A histidine on a strand of the target, aspartate 1-decarboxylase, lay beneath both helices of a 74-residue minibinder, whose variants were ranked one after another. The structures were computed rather than measured, as was every verdict on whether a mutation strengthened, weakened or maintained binding.

Target sequence: MLLTLLKCKLHKATVTHSELEYEGSCAIDGDLLDAAGILPYEQIQIYNIANGERFTTYAIRAEAGSRVISVNGAAAHKANPGDRVIICAYGQLPREEAARFHPRLVYLDADNRIVRTGSDIPVQAA

Starting binder sequence: STYSGRYAHLSEARLELYIRRVERFEAHFAARAAAGSPVSARHLAIARRNLRQLREDLAYHRRHGPPGGVRPDQ

Modelled complex:
């Protein structure tokens, strides 16, 4: 049995560009891709905190250090410049490997700078 | 007539916030373009277009209230 697990996330990225006329994708600063472990053309899920939209696209590499997050193509209807989003990638693991797997968690400020990283999400207080 | 700006569905407060956020990225792309990044010059041009659209929609809200006829009171 293969389980689908969160591989990584970029938490609260700010959308810098929303491009209807460019080929469908999400362009992401290469330093952010490297920190999260996201490959070019890897499928990603984007969750928009501002409007509740959730959509699937794929990553493409923007210049390292650019701090770019550009939502392109039809998905641009679901994200405006200035929106804060969560960008996730998922992987499939055999059950035994999944039991010991930990995701890469990358937390951003409003300028798309990395403010911390982690591999565990604290227990939610009751 | 009907106003149909791309960001006209956002509240005036959100338009103001997003303008400030995108202005910070505009300044960042301008600095990188000045340092010789051709890719940042393209990102700068796109950010400036988005800012014009946001600013136009904010100006509409301030003169006429939000599209659909109900002005924010105050």
């Amino acid at each position: 049995m293969l389980l689908t697990l969160l591989k990584c996330k970029l938490h609260k990225a700010t959308v810098t560009h929303s491009e209807l006329e460019y080929e469908g994708s999400c362009a992401i600063d290469g330093d952010l891709l490297d920190a999260a472990g996201i490959l070019p053309y890897e499928q990603i899920q984007i969750y928009n905190i501002a409007n509740g939209e959730r959509f699937t696209t794929y990553a493409i590499r923007a210049e390292a250090g650019s701090r770019v997050i550009s939502v392109n193509g039809a998905a641009a209807h679901k994200a405006n410049p200035g929106d804060r989003v969560i960008i996730c990638a998922y992987g499939q693991l055999p059950r035994e490997e999944a039991a010991r797997f930990h995701p890469r968690l990358v937390y951003l400020d409003a300028d798309n700078r990395i403010v911390r990283t982690g591999s565990d999400i604290p227990v939610q207080a009751a | 007539s009907t106003y149909s700006g791309r960001y006209a569905h956002l509240s005036e407060a959100r338009l103001e916030l997003y303008i400030r956020r995108v202005e910070r990225f505009e300044a960042h792309f301008a600095a990188r373009a000045a340092a010789g990044s051709p890719v940042s010059a393209r990102h700068l041009a796109i950010a400036r277009r988005n800012l014009r659209q946001l600013r136009e929609d904010l100006a509409y809200h301030r003169r006429h209230g939000p599209p659909g006829g109900v002005r924010p009171d105050q």

That histidine, His17, was covered by the binder's Phe29 from helix 1 and by His43 and Ile46 from helix 2. The site also took in the target's stretches from Glu63 to Val68 and from Asn80 to Arg84, and the loop bearing Asp111. Each design was built on, and compared with, the best so far, called the template.

The first design carried H28A, in helix 1, and was predicted to boost binding. His28 had lain against the target's Arg67, hydrogen bonding to it and to the Ser66 backbone, whereas alanine only grazed Arg67. Elsewhere, the binder's Ser40 gained a hydrogen bond to target Glu63, and its Asn50 gained one to the Ser18 backbone. Removing the ring may have let helix 2 settle more favorably, outweighing the local losses. This design became the template.

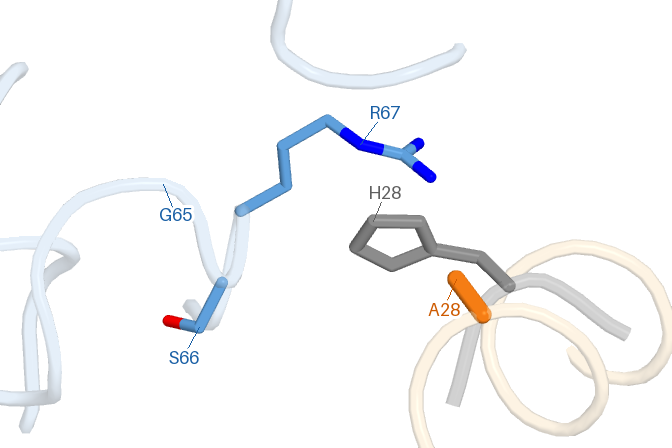
H28A beside target Gly65, Ser66 and Arg67, with the old side chain in gray, the new one in orange and target residues in blue. These views use one predicted model apiece and draw its polar contacts as dashes; the text goes by what most predictions agree on, which may be fewer bonds.

A28N, together with A47V in helix 2, was predicted to diminish binding. Asn28 recovered the hydrogen bond to the target's Ser66 backbone and the packing against Arg67, while Val47 rested on His17, which alanine had scarcely reached. These added contacts did not explain the decline, and neither mutation could be blamed alone. The template was kept.

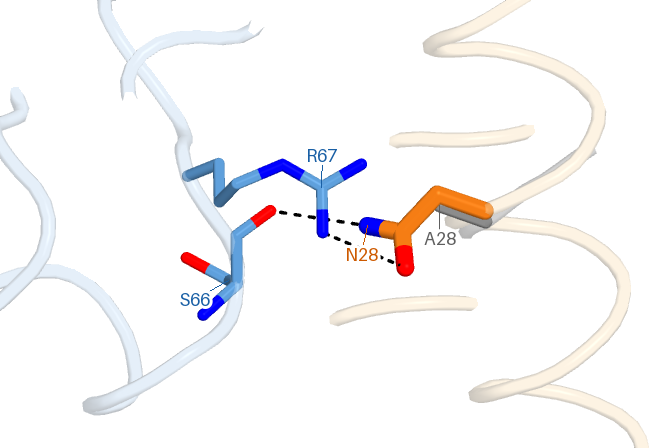
A28N beside target Ser66 and Arg67.

The design pairing R49K in helix 2 with G68P in a loop was expected to be a stronger binder. Lys49 preserved the salt bridge that arginine had made with target Glu19, and binder position 68 had no lasting target contact before or after. The binder's Val39 gained packing against Glu63. Proline may have stiffened the loop, or lysine may have suited the salt bridge better, but the effects were not separated. Both mutations were carried forward.

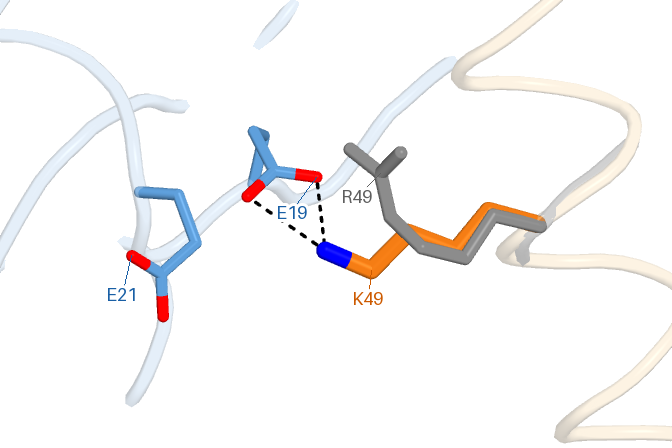
R49K near target Glu19 and Glu21.

Y18W, in helix 1, was predicted to diminish binding sharply. Tyr18 had lain across the target's Pro81, Gly82 and Asp83 and hydrogen bonded to Asp83. Tryptophan still covered Gly82 and Asp83 and reached Asn80, but gave up Pro81 and the hydrogen bond. The binder's His9 also lost its hydrogen bond to Asn80. The larger ring, lacking a hydroxyl, apparently could not reproduce the tyrosine's fit, and it was not retained.

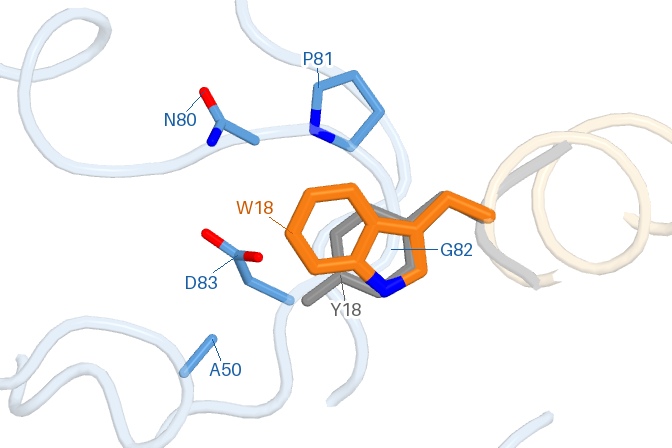
Y18W with target Ala50 and Asn80 through Asp83.

Combining L10V in a loop with R32Y in helix 1 was predicted to be deleterious. Either residue at position 10 merely brushed target Asn80. Arg32, however, had formed a salt bridge with Glu63 and a hydrogen bond to the Ala64 backbone, while tyrosine only skimmed Gly65, Ser66 and Arg67. The binder's His9 and Val39 also lost their contacts with Asn80 and Glu63, respectively. Losing the positive charge beside Glu63 seemed the likelier cause, although it was not tested alone. The template stood.

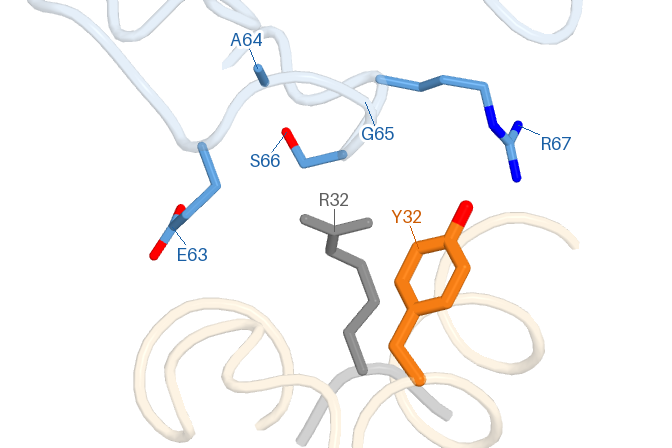
R32Y along the target loop from Glu63 to Arg67.

A28V was predicted to be neutral. Valine made glancing contact with target Ser66, much as alanine had with Arg67. The binder's Lys49 gained a salt bridge with Glu21, while its Val39 came away from Glu63. Position 28 thus seemed to accept small nonpolar side chains that left this target loop largely alone. Alanine stayed in the template.

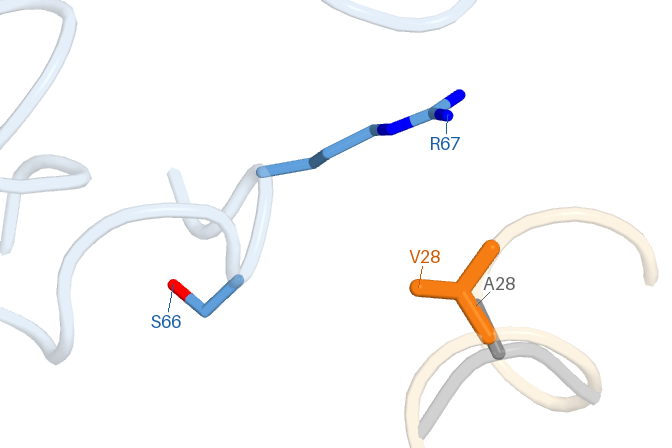
A28V next to target Ser66 and Arg67.

With V39E, in helix 2, the design was expected to be a stronger binder. Valine had simply leaned on target Glu63. Glutamate kept that contact, extended it to Ala62 and hydrogen bonded to the Glu63 backbone. Placing one acid near another risks repulsion, but a carboxylate can also accept a hydrogen bond from a backbone amide, and that gain plausibly prevailed. V39E joined the template.

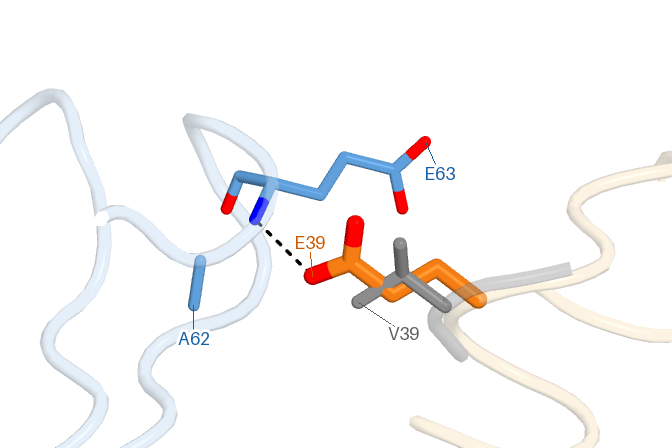
V39E beside target Ala62 and Glu63.

L54R, further along helix 2, was predicted to be strongly deleterious. Leu54 had only just reached target Pro81, and arginine made no persistent target contact. The wider losses were indirect: binder Tyr18 no longer rested on Pro81 or Asp83, and His9 lost its bond to Asn80. Leucine may have braced this part of the binder in a way that a long, charged side chain could not. The template kept Leu54.

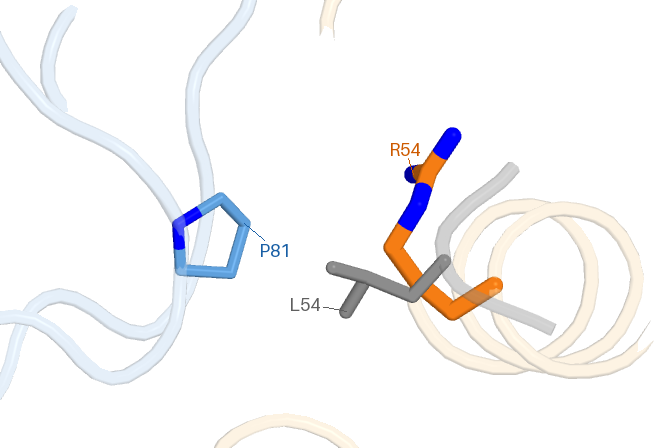
L54R near target Pro81.

The design with F25I, in helix 1, was expected to be a much weaker binder. The phenyl ring had nestled among the target's Thr14, Thr16, Arg67, Asp111 and Asn112, and isoleucine retained only Thr16. Binder Arg21 lost its packing against Arg84, Arg32 lost its bonds to the Ala64 and Gly65 backbone, and Glu39 came close to the like charge of Glu63. New contacts from binder Phe29 to Ser66 and Ile46 to Glu19 did not compensate. A shorter, branched side chain probably could not span this patch, and the mutation was dropped.

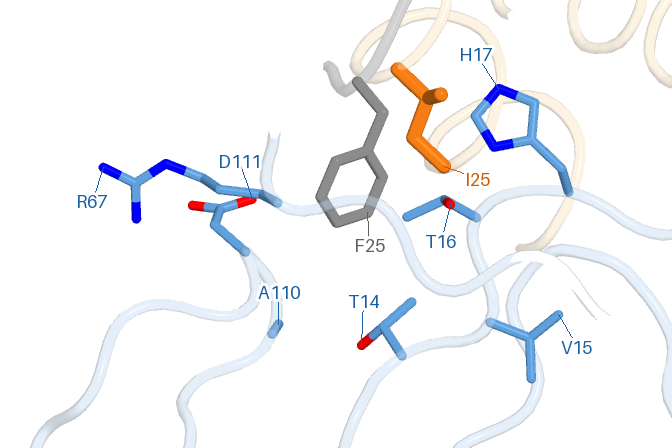
F25I among target Thr14 through His17, Arg67, Ala110 and Asp111.

H43L, in helix 2, was predicted to leave binding about the same. Like histidine, leucine sat against target His17 and Val68 and kept a backbone hydrogen bond to His17, a bond that needs no particular side chain. Binder Glu39 drew near the negative charge of Glu63 without evident net cost. The template was unchanged.

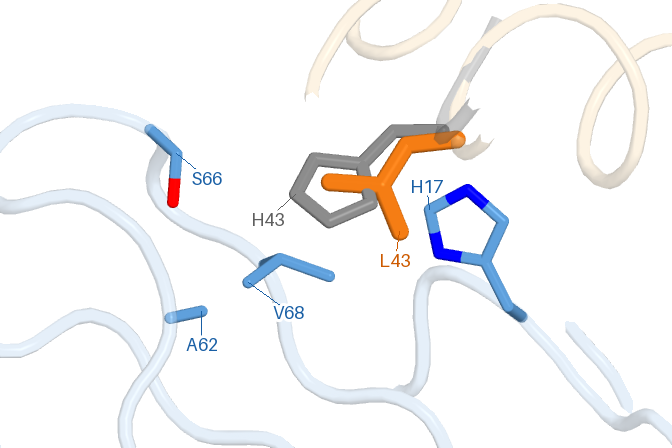
H43L with target His17, Ala62, Ser66 and Val68.

R14F and Y18T, both in helix 1, were together predicted to diminish binding greatly. Position 14 stayed peripheral, with phenylalanine grazing target Asp83 as well as Ala50. Thr18 hardly reached Pro81 and Gly82 and lacked the tyrosine's hydrogen bond to Asp83, and binder Arg21 slipped off Arg84. R14F could have contributed, but the result agreed with Y18W in suggesting that this surface needed both the reach and the hydroxyl of tyrosine. Neither mutation was kept.

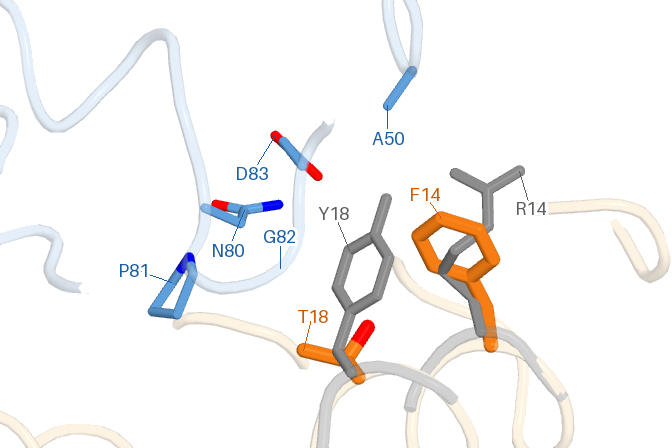
Y18T and R14F with target Ala50 and Asn80 through Asp83.

Pairing I46V in helix 2 with P67H in a loop was predicted to be neutral. Ile46 had contacted target His17 and Tyr22, and the shorter valine held only His17. Binder position 67 formed no stable target contact as either residue. The Tyr22 contact appeared to matter little here, and the template remained.

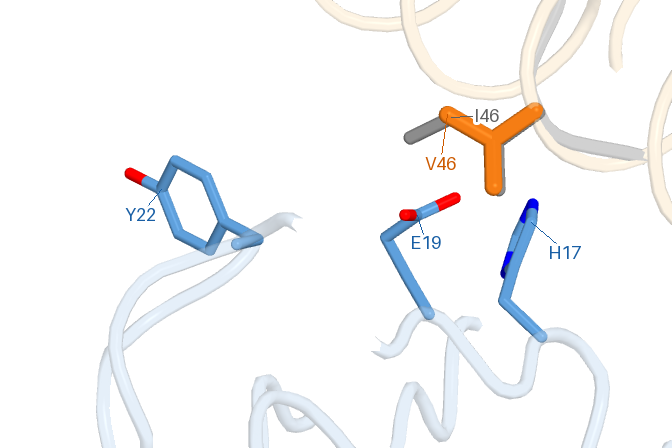
I46V near target His17, Glu19 and Tyr22.

H43N was expected to preserve binding. Asparagine maintained the backbone hydrogen bond and packing with target His17 but let go of Val68. Since histidine, leucine and asparagine fared alike, their shared hold on His17 probably counted for more than side-chain polarity. His43 was retained.

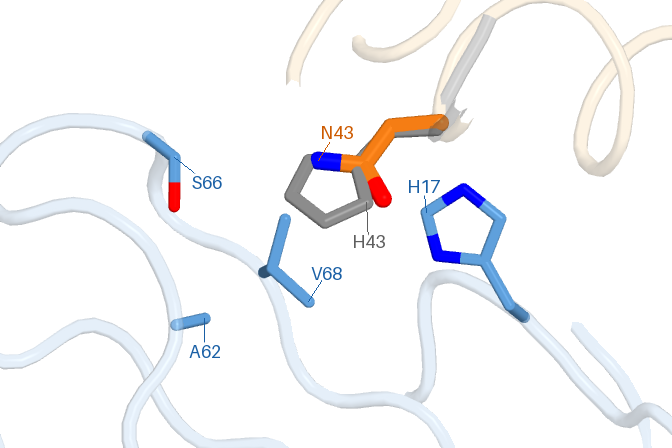
H43N beside target His17, Ala62, Ser66 and Val68.

I46V on its own was predicted to be neutral. In this model valine touched both target His17 and Tyr22, as isoleucine had, so the extra methyl group seemed dispensable. The result also implied that P67H had hidden no appreciable effect in the earlier pair. The template kept isoleucine.

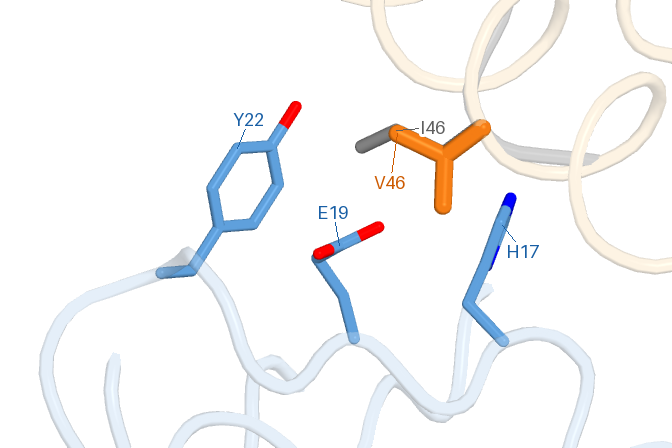
I46V with target His17, Glu19 and Tyr22.

The design combining F25T and H43V was expected to be a far weaker binder. It could not be placed reliably on the target, so its new contacts could not be read. In the template, Phe25 had spanned the patch around target Thr16 and Asp111, and His43 had covered His17 and Val68. Given the single mutations at these positions, loss of the phenyl ring was the more probable cause, though valine at 43 was never tested alone. The pair was discarded.

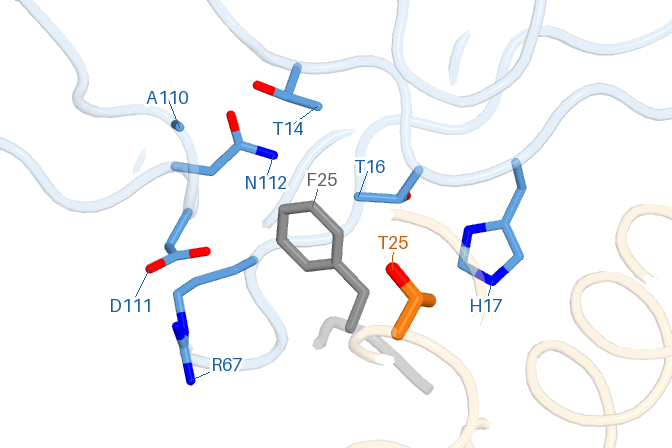
F25T with target Thr14, Thr16, His17, Arg67 and Ala110 through Asn112.

H64F, in helix 2, was predicted to make no real difference to binding. Neither histidine nor phenylalanine engaged the target consistently, as suited a position away from the interface, and the mutation was not adopted.

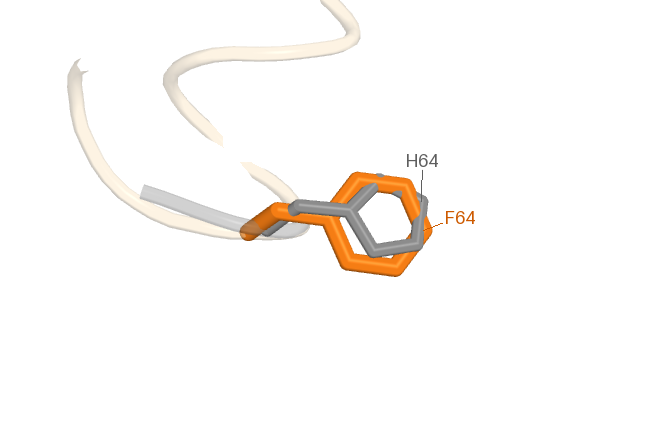
H64F, with no target residue close enough to be drawn.

The best design overall carried H28A, V39E, R49K and G68P. It was expected to be a much stronger binder than the starting design, and its interface was modelled with confidence.

Final binder sequence: STYSGRYAHLSEARLELYIRRVERFEAAFAARAAAGSPESARHLAIARKNLRQLREDLAYHRRHGPPPGVRPDQ

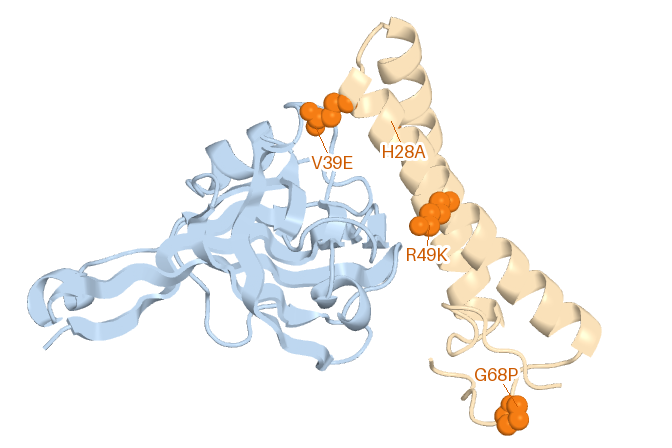
The whole final complex, with the target in pale blue, the binder in pale orange and side chains that differ from the start as orange spheres.

For this target, the predictions favored aromatic anchors on helix 1: tyrosine at 18, lying over Pro81 and Gly82 and bonding to Asp83, and phenylalanine at 25, filling the patch around Thr16 and Asp111. At the target's Glu63 loop they favored glutamate at binder position 39 for a backbone hydrogen bond, a small nonpolar residue at 28 and, on the evidence of a paired mutation, arginine at 32. Position 49 held a positive charge facing Glu19, with lysine favored in combination with the binder's Pro68. Positions 43 and 46 tolerated substitutions that kept contact with target His17, while Leu54 appeared to give hydrophobic support. The predictions argued against resizing either anchor, placing arginine at 54, or adding polar contacts at 28 for their own sake.